# Minibinder design against Treponema phagedenis dihydrofolate reductase

Target, dihydrofolate reductase from Treponema phagedenis: MTVSFILARSENKAIGYAGGLPWLCPEDMAYFKKRTMGSLCLVGRKTFQTLPQGGLPGRRLIVITSRPFVQSDTVQSAAGIEEALQLCQGRQNVFCIGGLSLYKQLLPFAEVIYLTEVHGTYDGDVFFGDDLLSGFERVSLQQGETCDFIEYRRKLH

Starting binder: MELSLAQLARLISEFRRNGPGLDEDDRELSFLFLFARAKLFLEAHGADADAEALFGEVFEDFAASDPEPARRFFEEFFEEHGFSFPFRPRR

Structure prediction before any mutation:
């Protein structure tokens, strides 16, 4: 069972500030939509709560939480990553979309990391550091106007 | 960590600079994210003249380029919080 990570960080590696993204980067939002459209996304409860419409149009979400959760047609819950991964069996396009705690828990299952590096430095209180990329190697770079899109793949054993 | 007025102003500036190239759905989503951050700021700090002036500029600029999402979110937000905002969409 493998999972793709997708996330953005600033030049100073921030991924969060005061309960949300430190930047507003529509170029990354478009890339995120294109990459994840039609997929199944694994998300932590806190990150899910930042989604202004209670979900992501055209995508199915599994919210990892131990708390009672109100389901919808496209949003369901799992008590932990074991249950979440069982719900993903047979799927080819499964994304982890954060937060940091969930990235760390799913890191052993990550094969690809789609990392957007947003241009500039931002105040942050949550960081995704290079130590989390140590088992991966960069395989592509696509430069944008306000960010760069980088693909990492797990190093061969 | 608490959102500052300076950080909110930066998010607004980035929306103004980068938003016009997006399709309607992506612009609406970007605005909704920005508005959710503005809501958190107002809840933490309350309204004051500097915040109202900044929000006025942002919503007026956004409404000029994409008025329907701005109007919907503006009306809901200000009704919910009793916050007065002189939004005058041109139509």
């Amino acid at each position: 069972m493998t999972v793709s990570f997708i996330l953005a960080r600033s030049e100073n590696k921030a991924i969060g500030y005061a309960g949300g993204l430190p930047w507003l980067c529509p170029e990354d939002m478009a890339y995120f939509k294109k990459r994840t459209m039609g997929s199944l996304c694994l998300v932590g409860r806190k990150t899910f709560q930042t989604l202004p419409q209670g979900g992501l149009p055209g995508r199915r979400l599994i919210v990892i939480t131990s708390r009672p959760f109100v389901q919808s047609d496209t949003v369901q819950s799992a008590a932990g990553i074991e249950e979440a991964l069982q719900l993903c069996q047979g799927r080819q396009n499964v994304f982890c979309i954060g937060g940091l705690s969930l990235y760390k828990q799913l890191l052993p299952f990550a094969e690809v990391i789609y990392l957007t590096e947003v241009h500039g430095t931002y105040d942050g209180d949550v960081f995704f550091g290079d130590d989390l990329l140590s088992g991966f190697e960069r395989v592509s770079l696509q430069q944008g106007e306000t960010c760069d899109f980088i693909e990492y793949r797990r190093k061969l054993h | 960590m608490e959102l500052s007025l300076a950080q909110l102003a930066r998010l607004i500036s980035e929306f103004r600079r980068n938003g016009p190239g997006l399709d309607e759905d992506d612009r609406e989503l970007s605005f909704l994210f920005l508005f959710a951050r503005a809501k958190l700021f107002l809840e933490a700090h309350g309204a004051d003249a500097d915040a109202e002036a900044l929000f006025g500029e942002v919503f007026e600029d956004f409404a000029a380029s994409d008025p329907e999402p701005a109007r919907r979110f503006f009306e809901e937000f200000f009704e919910e919080h009793g916050f007065s905002f002189p939004f005058r969409p041109r139509r």

Nothing here was measured; every structure and every effect on binding is a prediction.

## The binder's helices

Trial 1 changed the binder's Leu32 to Thr, Leu34 to Phe and Arg37 to Leu, all in helix 2. As a result, predicted affinity decreased. Neither this variant nor the starting design settled into a reliable position on the target, so contacts could not explain the loss. The starting design remained the baseline, the best design so far and the one on which each trial built.

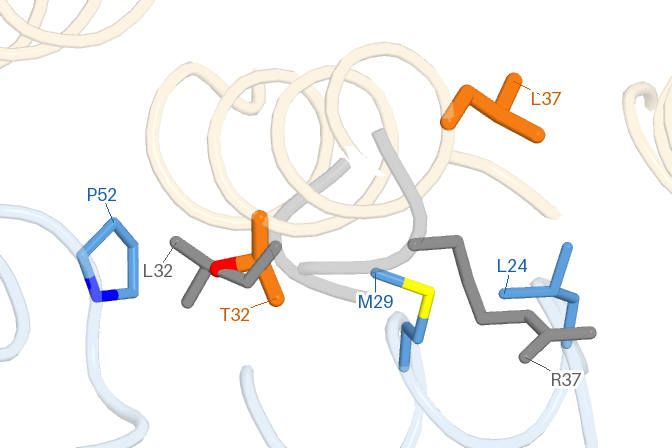
Binder Arg37 to Leu and Leu32 to Thr near target Leu24, Met29 and Pro52, with the old binder laid onto the new pose, old side chains gray, new ones orange and target residues blue. Here and below, any dashes link polar atoms that lie close in one sampled model; the text goes by what most predictions agree on, which may be fewer bonds.

Trial 2 combined Glu14 to Ala, Phe15 to Met, Asp23 to Asn and Phe33 to His. Under these mutations, modelled binding was worse. They removed acidic groups and phenyl rings from helix 1, helix 2 and the loop between them, but the binder's placement stayed uncertain and no single change could be blamed.

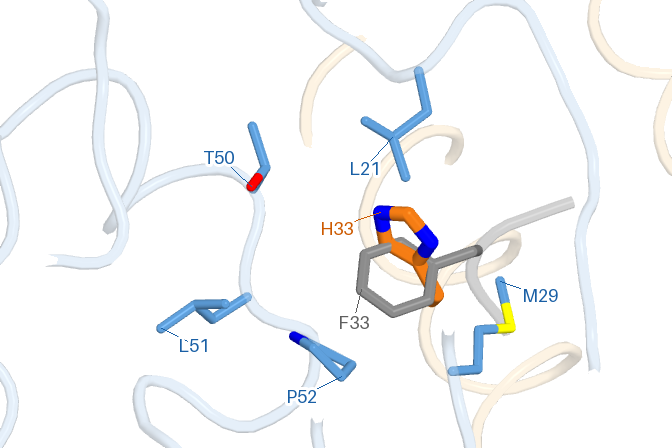
Binder Phe33 to His beside target Leu21, Met29, Thr50, Leu51 and Pro52.

In trial 3, the outcome of Glu2 to Ile, Leu11 to Asp, Asn18 to Gly and Leu34 to Ala was a loss in predicted engagement of the target. There was again no dependable interface to inspect. Aspartate and glycine both favor helices poorly, so they may have weakened helix 1.

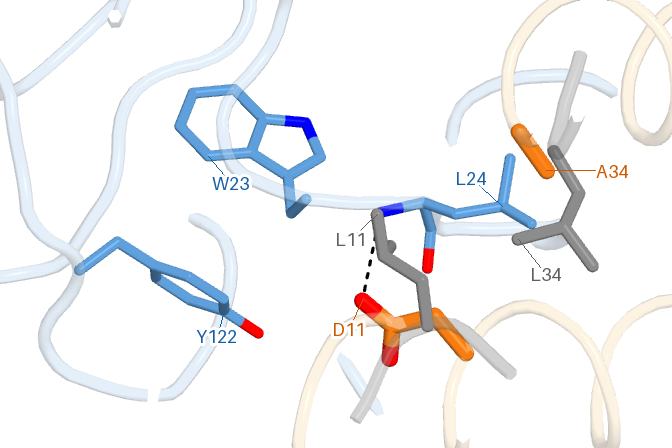
Binder Leu11 to Asp and Leu34 to Ala near target Trp23, Leu24 and Tyr122, with the old binder laid onto the new pose.

Trial 4 introduced Met1 to His, Asn18 to Met and Arg37 to Asn, and computed affinity fell. As in trial 1, the long, positively charged side chain at position 37 was replaced, though other mutations and an unresolved binding mode obscured its role.

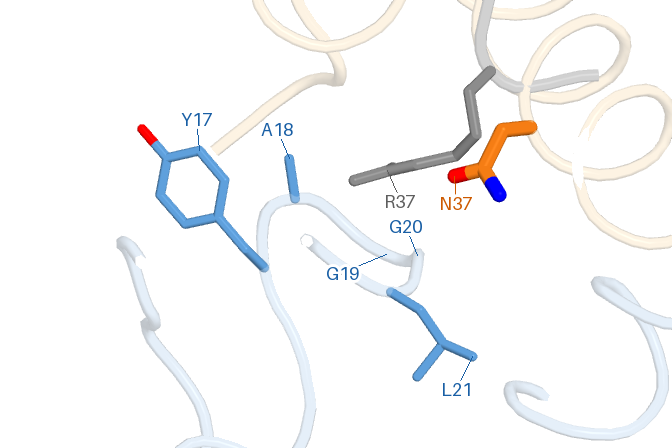
Binder Arg37 to Asn beside target Tyr17, Ala18, Gly19, Gly20 and Leu21.

Under Glu2 to Asn, Glu14 to Val and Arg37 to Gln in trial 5, binding was predicted to be worse. Glutamine kept more of arginine's length than asparagine had, but also lacked its charge. The complex remained too poorly defined to show whether that mattered.

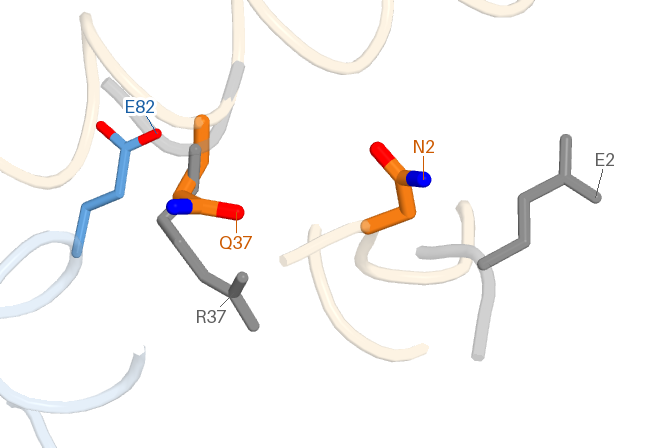
Binder Arg37 to Gln and Glu2 to Asn with target Glu82, the old binder laid onto the new pose.

For trial 6, the outcome of Asp25 to Glu, Leu29 to Ile and Phe33 to Glu was a loss in modelled binding. Swapping an aromatic ring for an acid was the most drastic of these helix 2 changes, but no trustworthy contacts were available to single it out.

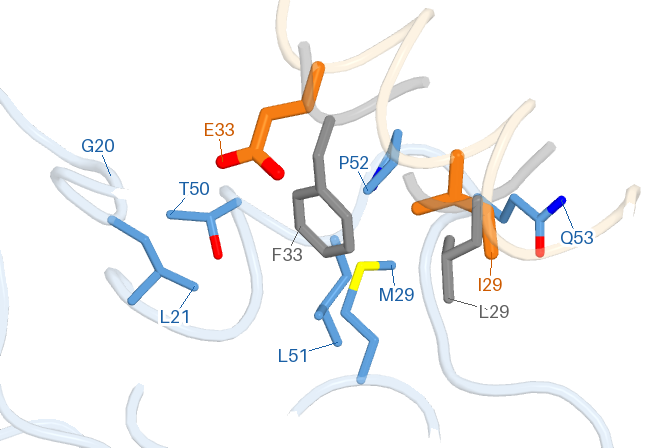
Binder Leu29 to Ile and Phe33 to Glu near target Gly20, Leu21, Met29 and Thr50 through Gln53.

Trial 7 tested Phe15 to Leu alone, and expected affinity decreased. The placement was still uncertain. Since methionine here had also been part of a loss, the larger aromatic side chain may have suited this helix 1 position better. None of the mutations tried up to this point was kept.

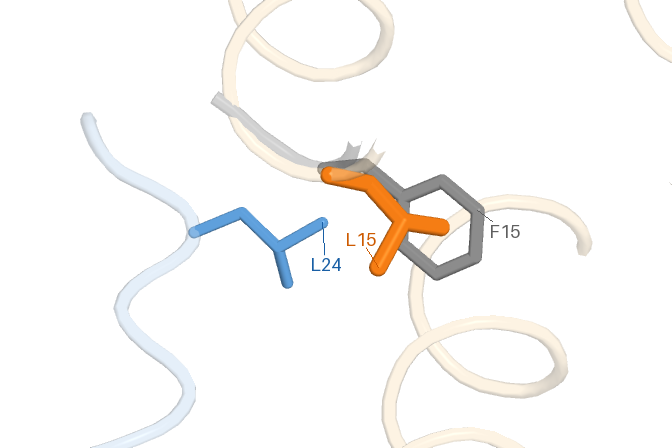
Binder Phe15 to Leu beside target Leu24.

Under Glu57 to Ser in trial 8, predicted binding was better, and the variant became the baseline. The binder now took up a defined position on the target, yet Ser57, in helix 3, made no lasting contact with it. The benefit was presumably indirect, perhaps through the binder's fold or its reduced negative charge.

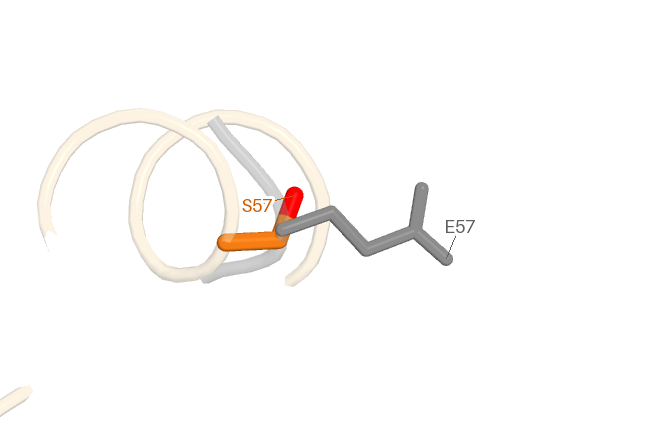
Binder Glu57 to Ser, with no target residue close enough to be drawn.

## The N-terminus and helix 2

In trial 9, the outcome of Glu2 to Lys, Asp25 to Glu and Pro69 to Arg was an improvement in predicted engagement, and all were carried forward. The binder's Glu2 had only grazed target Tyr17 and Ala18, whereas Lys2 formed a backbone hydrogen bond with Tyr17. Asp25 had made no stable contact, but the longer Glu25 reached target Lys33 to form a salt bridge. Position 69, in helix 4, stayed off the interface. Either new interaction could have helped, but their contributions were not separated.

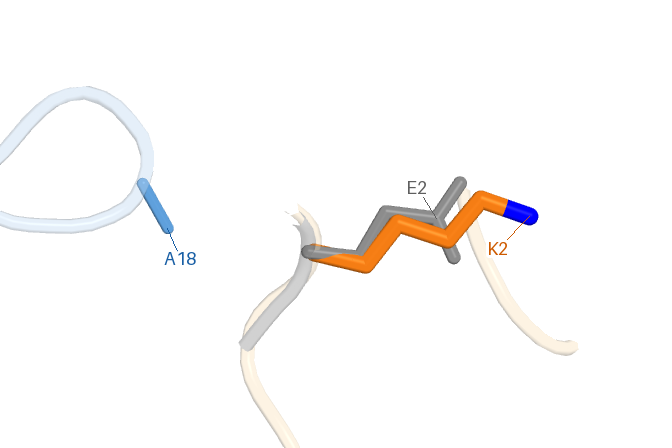
Binder Glu2 to Lys beside target Ala18.

Trial 10 changed Ser30 to Trp. As a result, predicted affinity dropped sharply, and the mutation was discarded. The small serine in helix 2 had rested against target Met29; with tryptophan there, the binder no longer had a well-defined placement. The indole ring was probably too large for the space.

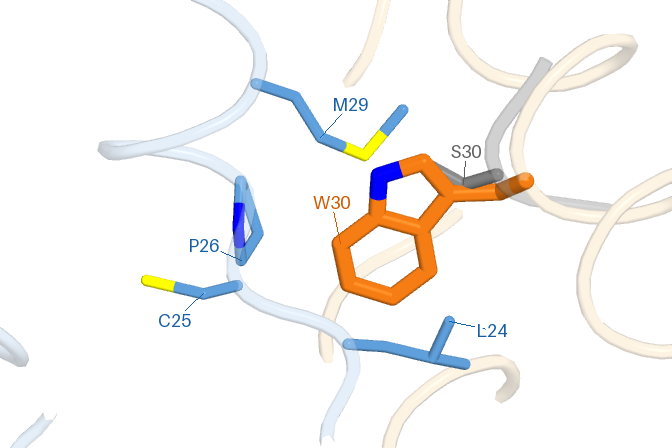
Binder Ser30 to Trp beside target Leu24, Cys25, Pro26 and Met29.

Under Ser30 to Asp in trial 11, modelled binding was far worse, and serine stayed. The complex again became uncertain. Aspartate is much smaller than tryptophan, so bulk alone was an unlikely explanation; a charge pressed against the target's nonpolar Met29 would also be costly. Together, these trials suggested that the site needed a side chain both small and uncharged.

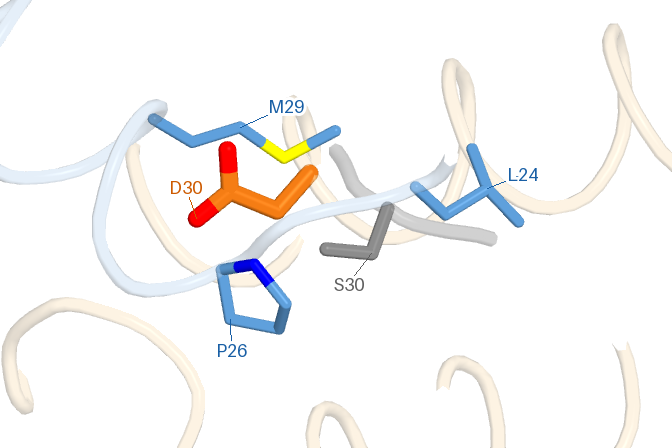
Binder Ser30 to Asp beside target Leu24, Pro26 and Met29.

In trial 12, the outcome of Met1 to Pro was an improvement in computed binding, and proline joined the baseline. Both residues lay against target Tyr17 and Asp125, so no new partner accounted for the gain. Proline's rigid ring may have steadied the end of the chain while still offering a nonpolar surface to the tyrosine.

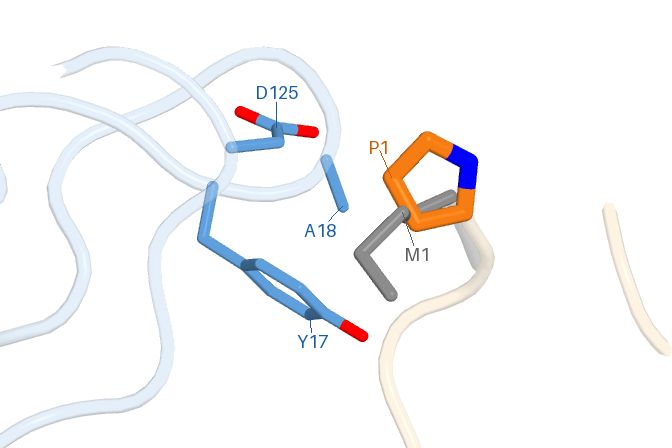
Binder Met1 to Pro beside target Tyr17, Ala18 and Asp125.

Trial 13 combined Pro1 to Leu, Gln7 to Ile and Glu25 to Asp. Predicted affinity decreased greatly, and the set was dropped. In the baseline, Pro1 sat against target Tyr17 and Asp125, while Gln7, in helix 1, leaned on Tyr17 and hydrogen-bonded to target Asp123. Glu25 by then only brushed target Lys33. The variant had no reliable binding mode. Isoleucine cannot supply glutamine's side-chain hydrogen bond, which made position 7 a plausible but unproven cause.

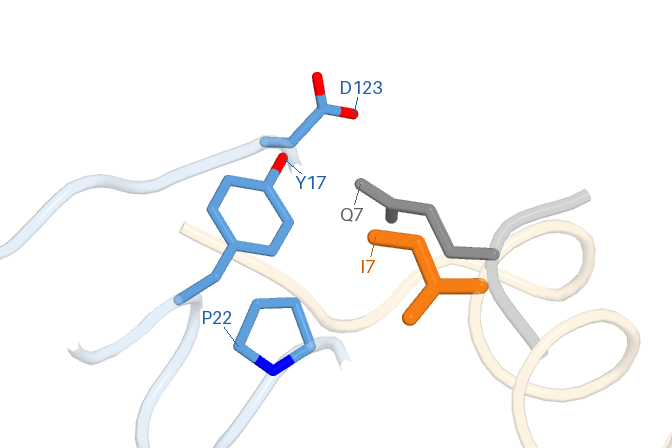
Binder Gln7 to Ile beside target Tyr17, Pro22 and Asp123.

## Helix 1 and its flanking contacts

Under Ala6 to Arg, Leu11 to Ile, Glu14 to Arg and Asp23 to Ser in trial 14, binding was predicted to be far worse, and the baseline stood. The binder's Leu11 had nestled against target Trp23 and Leu24. Glu14 had lain against target Tyr122 and hydrogen-bonded both to it and to the backbone of Leu24. Ala6 had no persistent contact, and Asp23 only skimmed target Lys33.

The variant's position on the target could not be established. Arginine is longer than glutamate and donates hydrogen bonds rather than accepting them, so it may have been a poor fit at position 14. Isoleucine, which branches close to the backbone, could also have disturbed the packing at position 11.

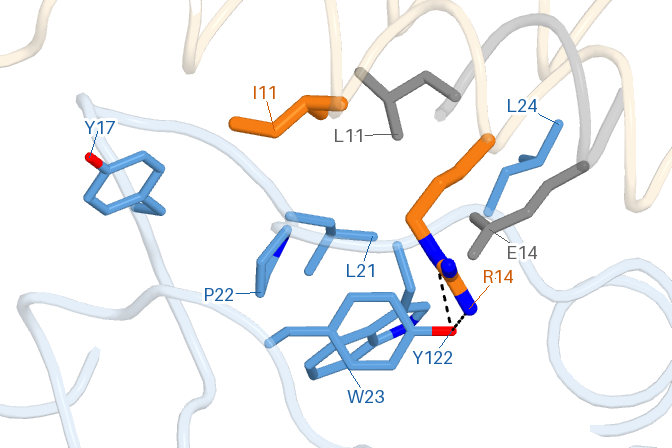
Binder Glu14 to Arg and Leu11 to Ile near target Tyr17, Leu21 through Leu24, and Tyr122.

In trial 15, the outcome of Pro1 to Ile, Asn18 to Ala and Asp23 to Ser was essentially no change in predicted engagement, so the baseline was retained. Ile1 kept the contacts with target Tyr17 and Asp125 and added target Ala18. The binder's Ala18 rested on target Pro26 as asparagine had, and Ser23 lost the faint contact with Lys33. Elsewhere, binder Glu25 regained its salt bridge to Lys33, while Leu29 came away from target Met29 and Gln53. These gains and losses may have cancelled. The result also made Asp23 to Ser an unlikely sole cause of the loss in trial 14.

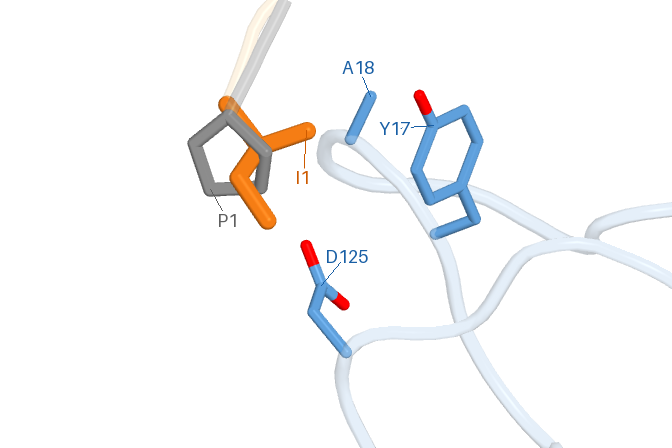
Binder Pro1 to Ile beside target Tyr17, Ala18 and Asp125.

Trial 16 introduced Ala6 to Arg, Glu14 to Gln, Leu40 to Thr and Phe77 to Leu. As a result, modelled affinity increased, and this became the baseline. Gln14 kept the hydrogen bonds to target Tyr122 and the Leu24 backbone, though it packed less against the tyrosine. Glutamine has nearly glutamate's shape, so reach and hydrogen bonding appeared to matter here more than negative charge.

Thr40, in helix 2, just touched target Ala18, where leucine had also grazed Gly19. Positions 6 and 77 stayed clear of the target. The contacts did not reveal which mutation brought the gain, but arginine at position 6, also present in trial 14, was evidently tolerated in this company.

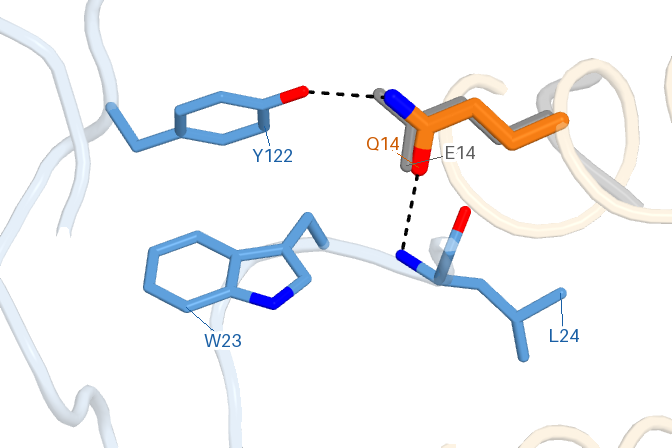
Binder Glu14 to Gln beside target Trp23, Leu24 and Tyr122.

Under Leu11 to Met, Asn18 to Ala and Pro67 to Ser in trial 17, computed binding was better, and all were adopted. Met11 kept leucine's contacts with target Trp23 and Leu24 and extended to Pro22. A flexible, unbranched side chain may have followed this hydrophobic loop more closely, although the mutation was not tested alone. Binder Ala18 again lay on target Pro26, and Ser67, in a loop, was away from the interface. Binder Leu29 lost touch with target Met29 but stayed against Gln53.

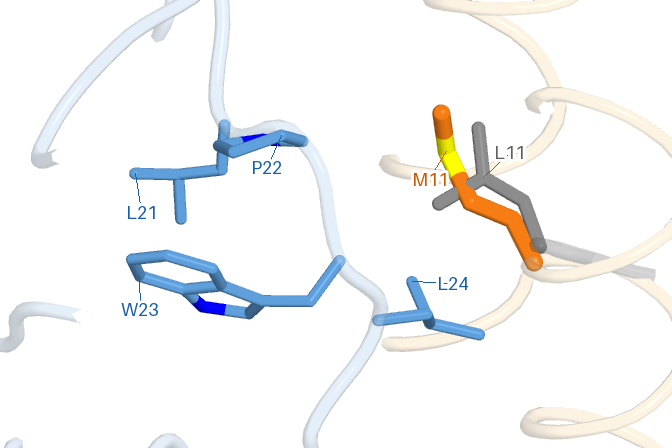
Binder Leu11 to Met beside target Leu21, Pro22, Trp23 and Leu24.

In trial 18, the outcome of Leu29 to Asp, Ala47 to Leu and Arg71 to Lys was a large loss in predicted engagement, and none was kept. Asp29 traded leucine's packing against target Gln53 for a salt bridge with target Lys33, and binder Glu25 paired with that lysine too. Meanwhile, Gln14 lost its packing against target Leu24 and its hydrogen bonds to Leu24 and Tyr122. Positions 47 and 71 made no steady contact before or after. One reading is that the pull toward Lys33 shifted the binder and loosened helix 1, at a cost the salt bridges could not repay.

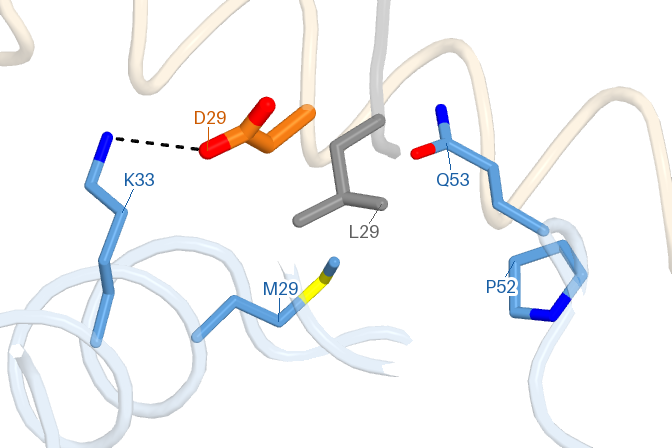
Binder Leu29 to Asp near target Met29, Lys33, Pro52 and Gln53.

## The interface as a whole

The best design came from trial 17. It was predicted to bind far better than the starting design, with a confidently modelled interface.

Its sequence: PKLSLRQLARMISQFRRAGPGLDEEDRELSFLFLFARAKTFLEAHGADADAEALFGSVFEDFAASDSERARRFFEELFEEHGFSFPFRPRR

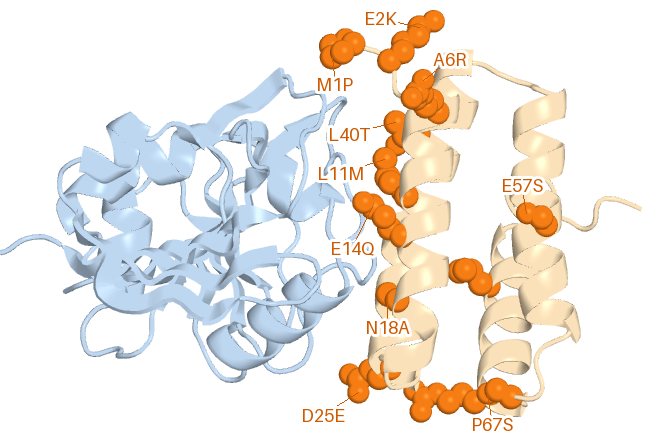
The whole final complex, with the target pale blue, the binder pale orange and side chains that differ from the start as orange spheres.

On helix 1, the predictions favored a nonpolar face flanked by hydrogen-bonding residues. Binder Met11 covered target Pro22, Trp23 and Leu24, Phe15 also met Leu24, and Ala18 and the nearby loop residue Leu22 lay against target Pro26. Gln7 bonded to target Asp123, Arg10 to the Thr121 backbone, and Gln14 to Tyr122 and the Leu24 backbone. At the N-terminus, a rigid Pro1 and the backbone bond at Lys2 held target Tyr17.

On helix 2, the favored design used hydrophobic side chains: Leu29 against target Gln53, Leu32 against Pro52, and Phe33 against Met29 and Pro52. Binder Asp26 supplied the salt bridge to target Lys33, and Arg37 hydrogen-bonded to the backbone of target Tyr17, Ala18 and Leu21. Serine at position 57 was favored even without touching the target.

The predictions argued most directly against a bulky or acidic residue at binder position 30 and against replacing Phe15 with leucine. Less directly, since these came with other mutations, they discouraged losing the polar side chain at position 7, placing arginine at 14, replacing Phe33 or Arg37, and giving up packing at 29 for extra salt bridges to target Lys33.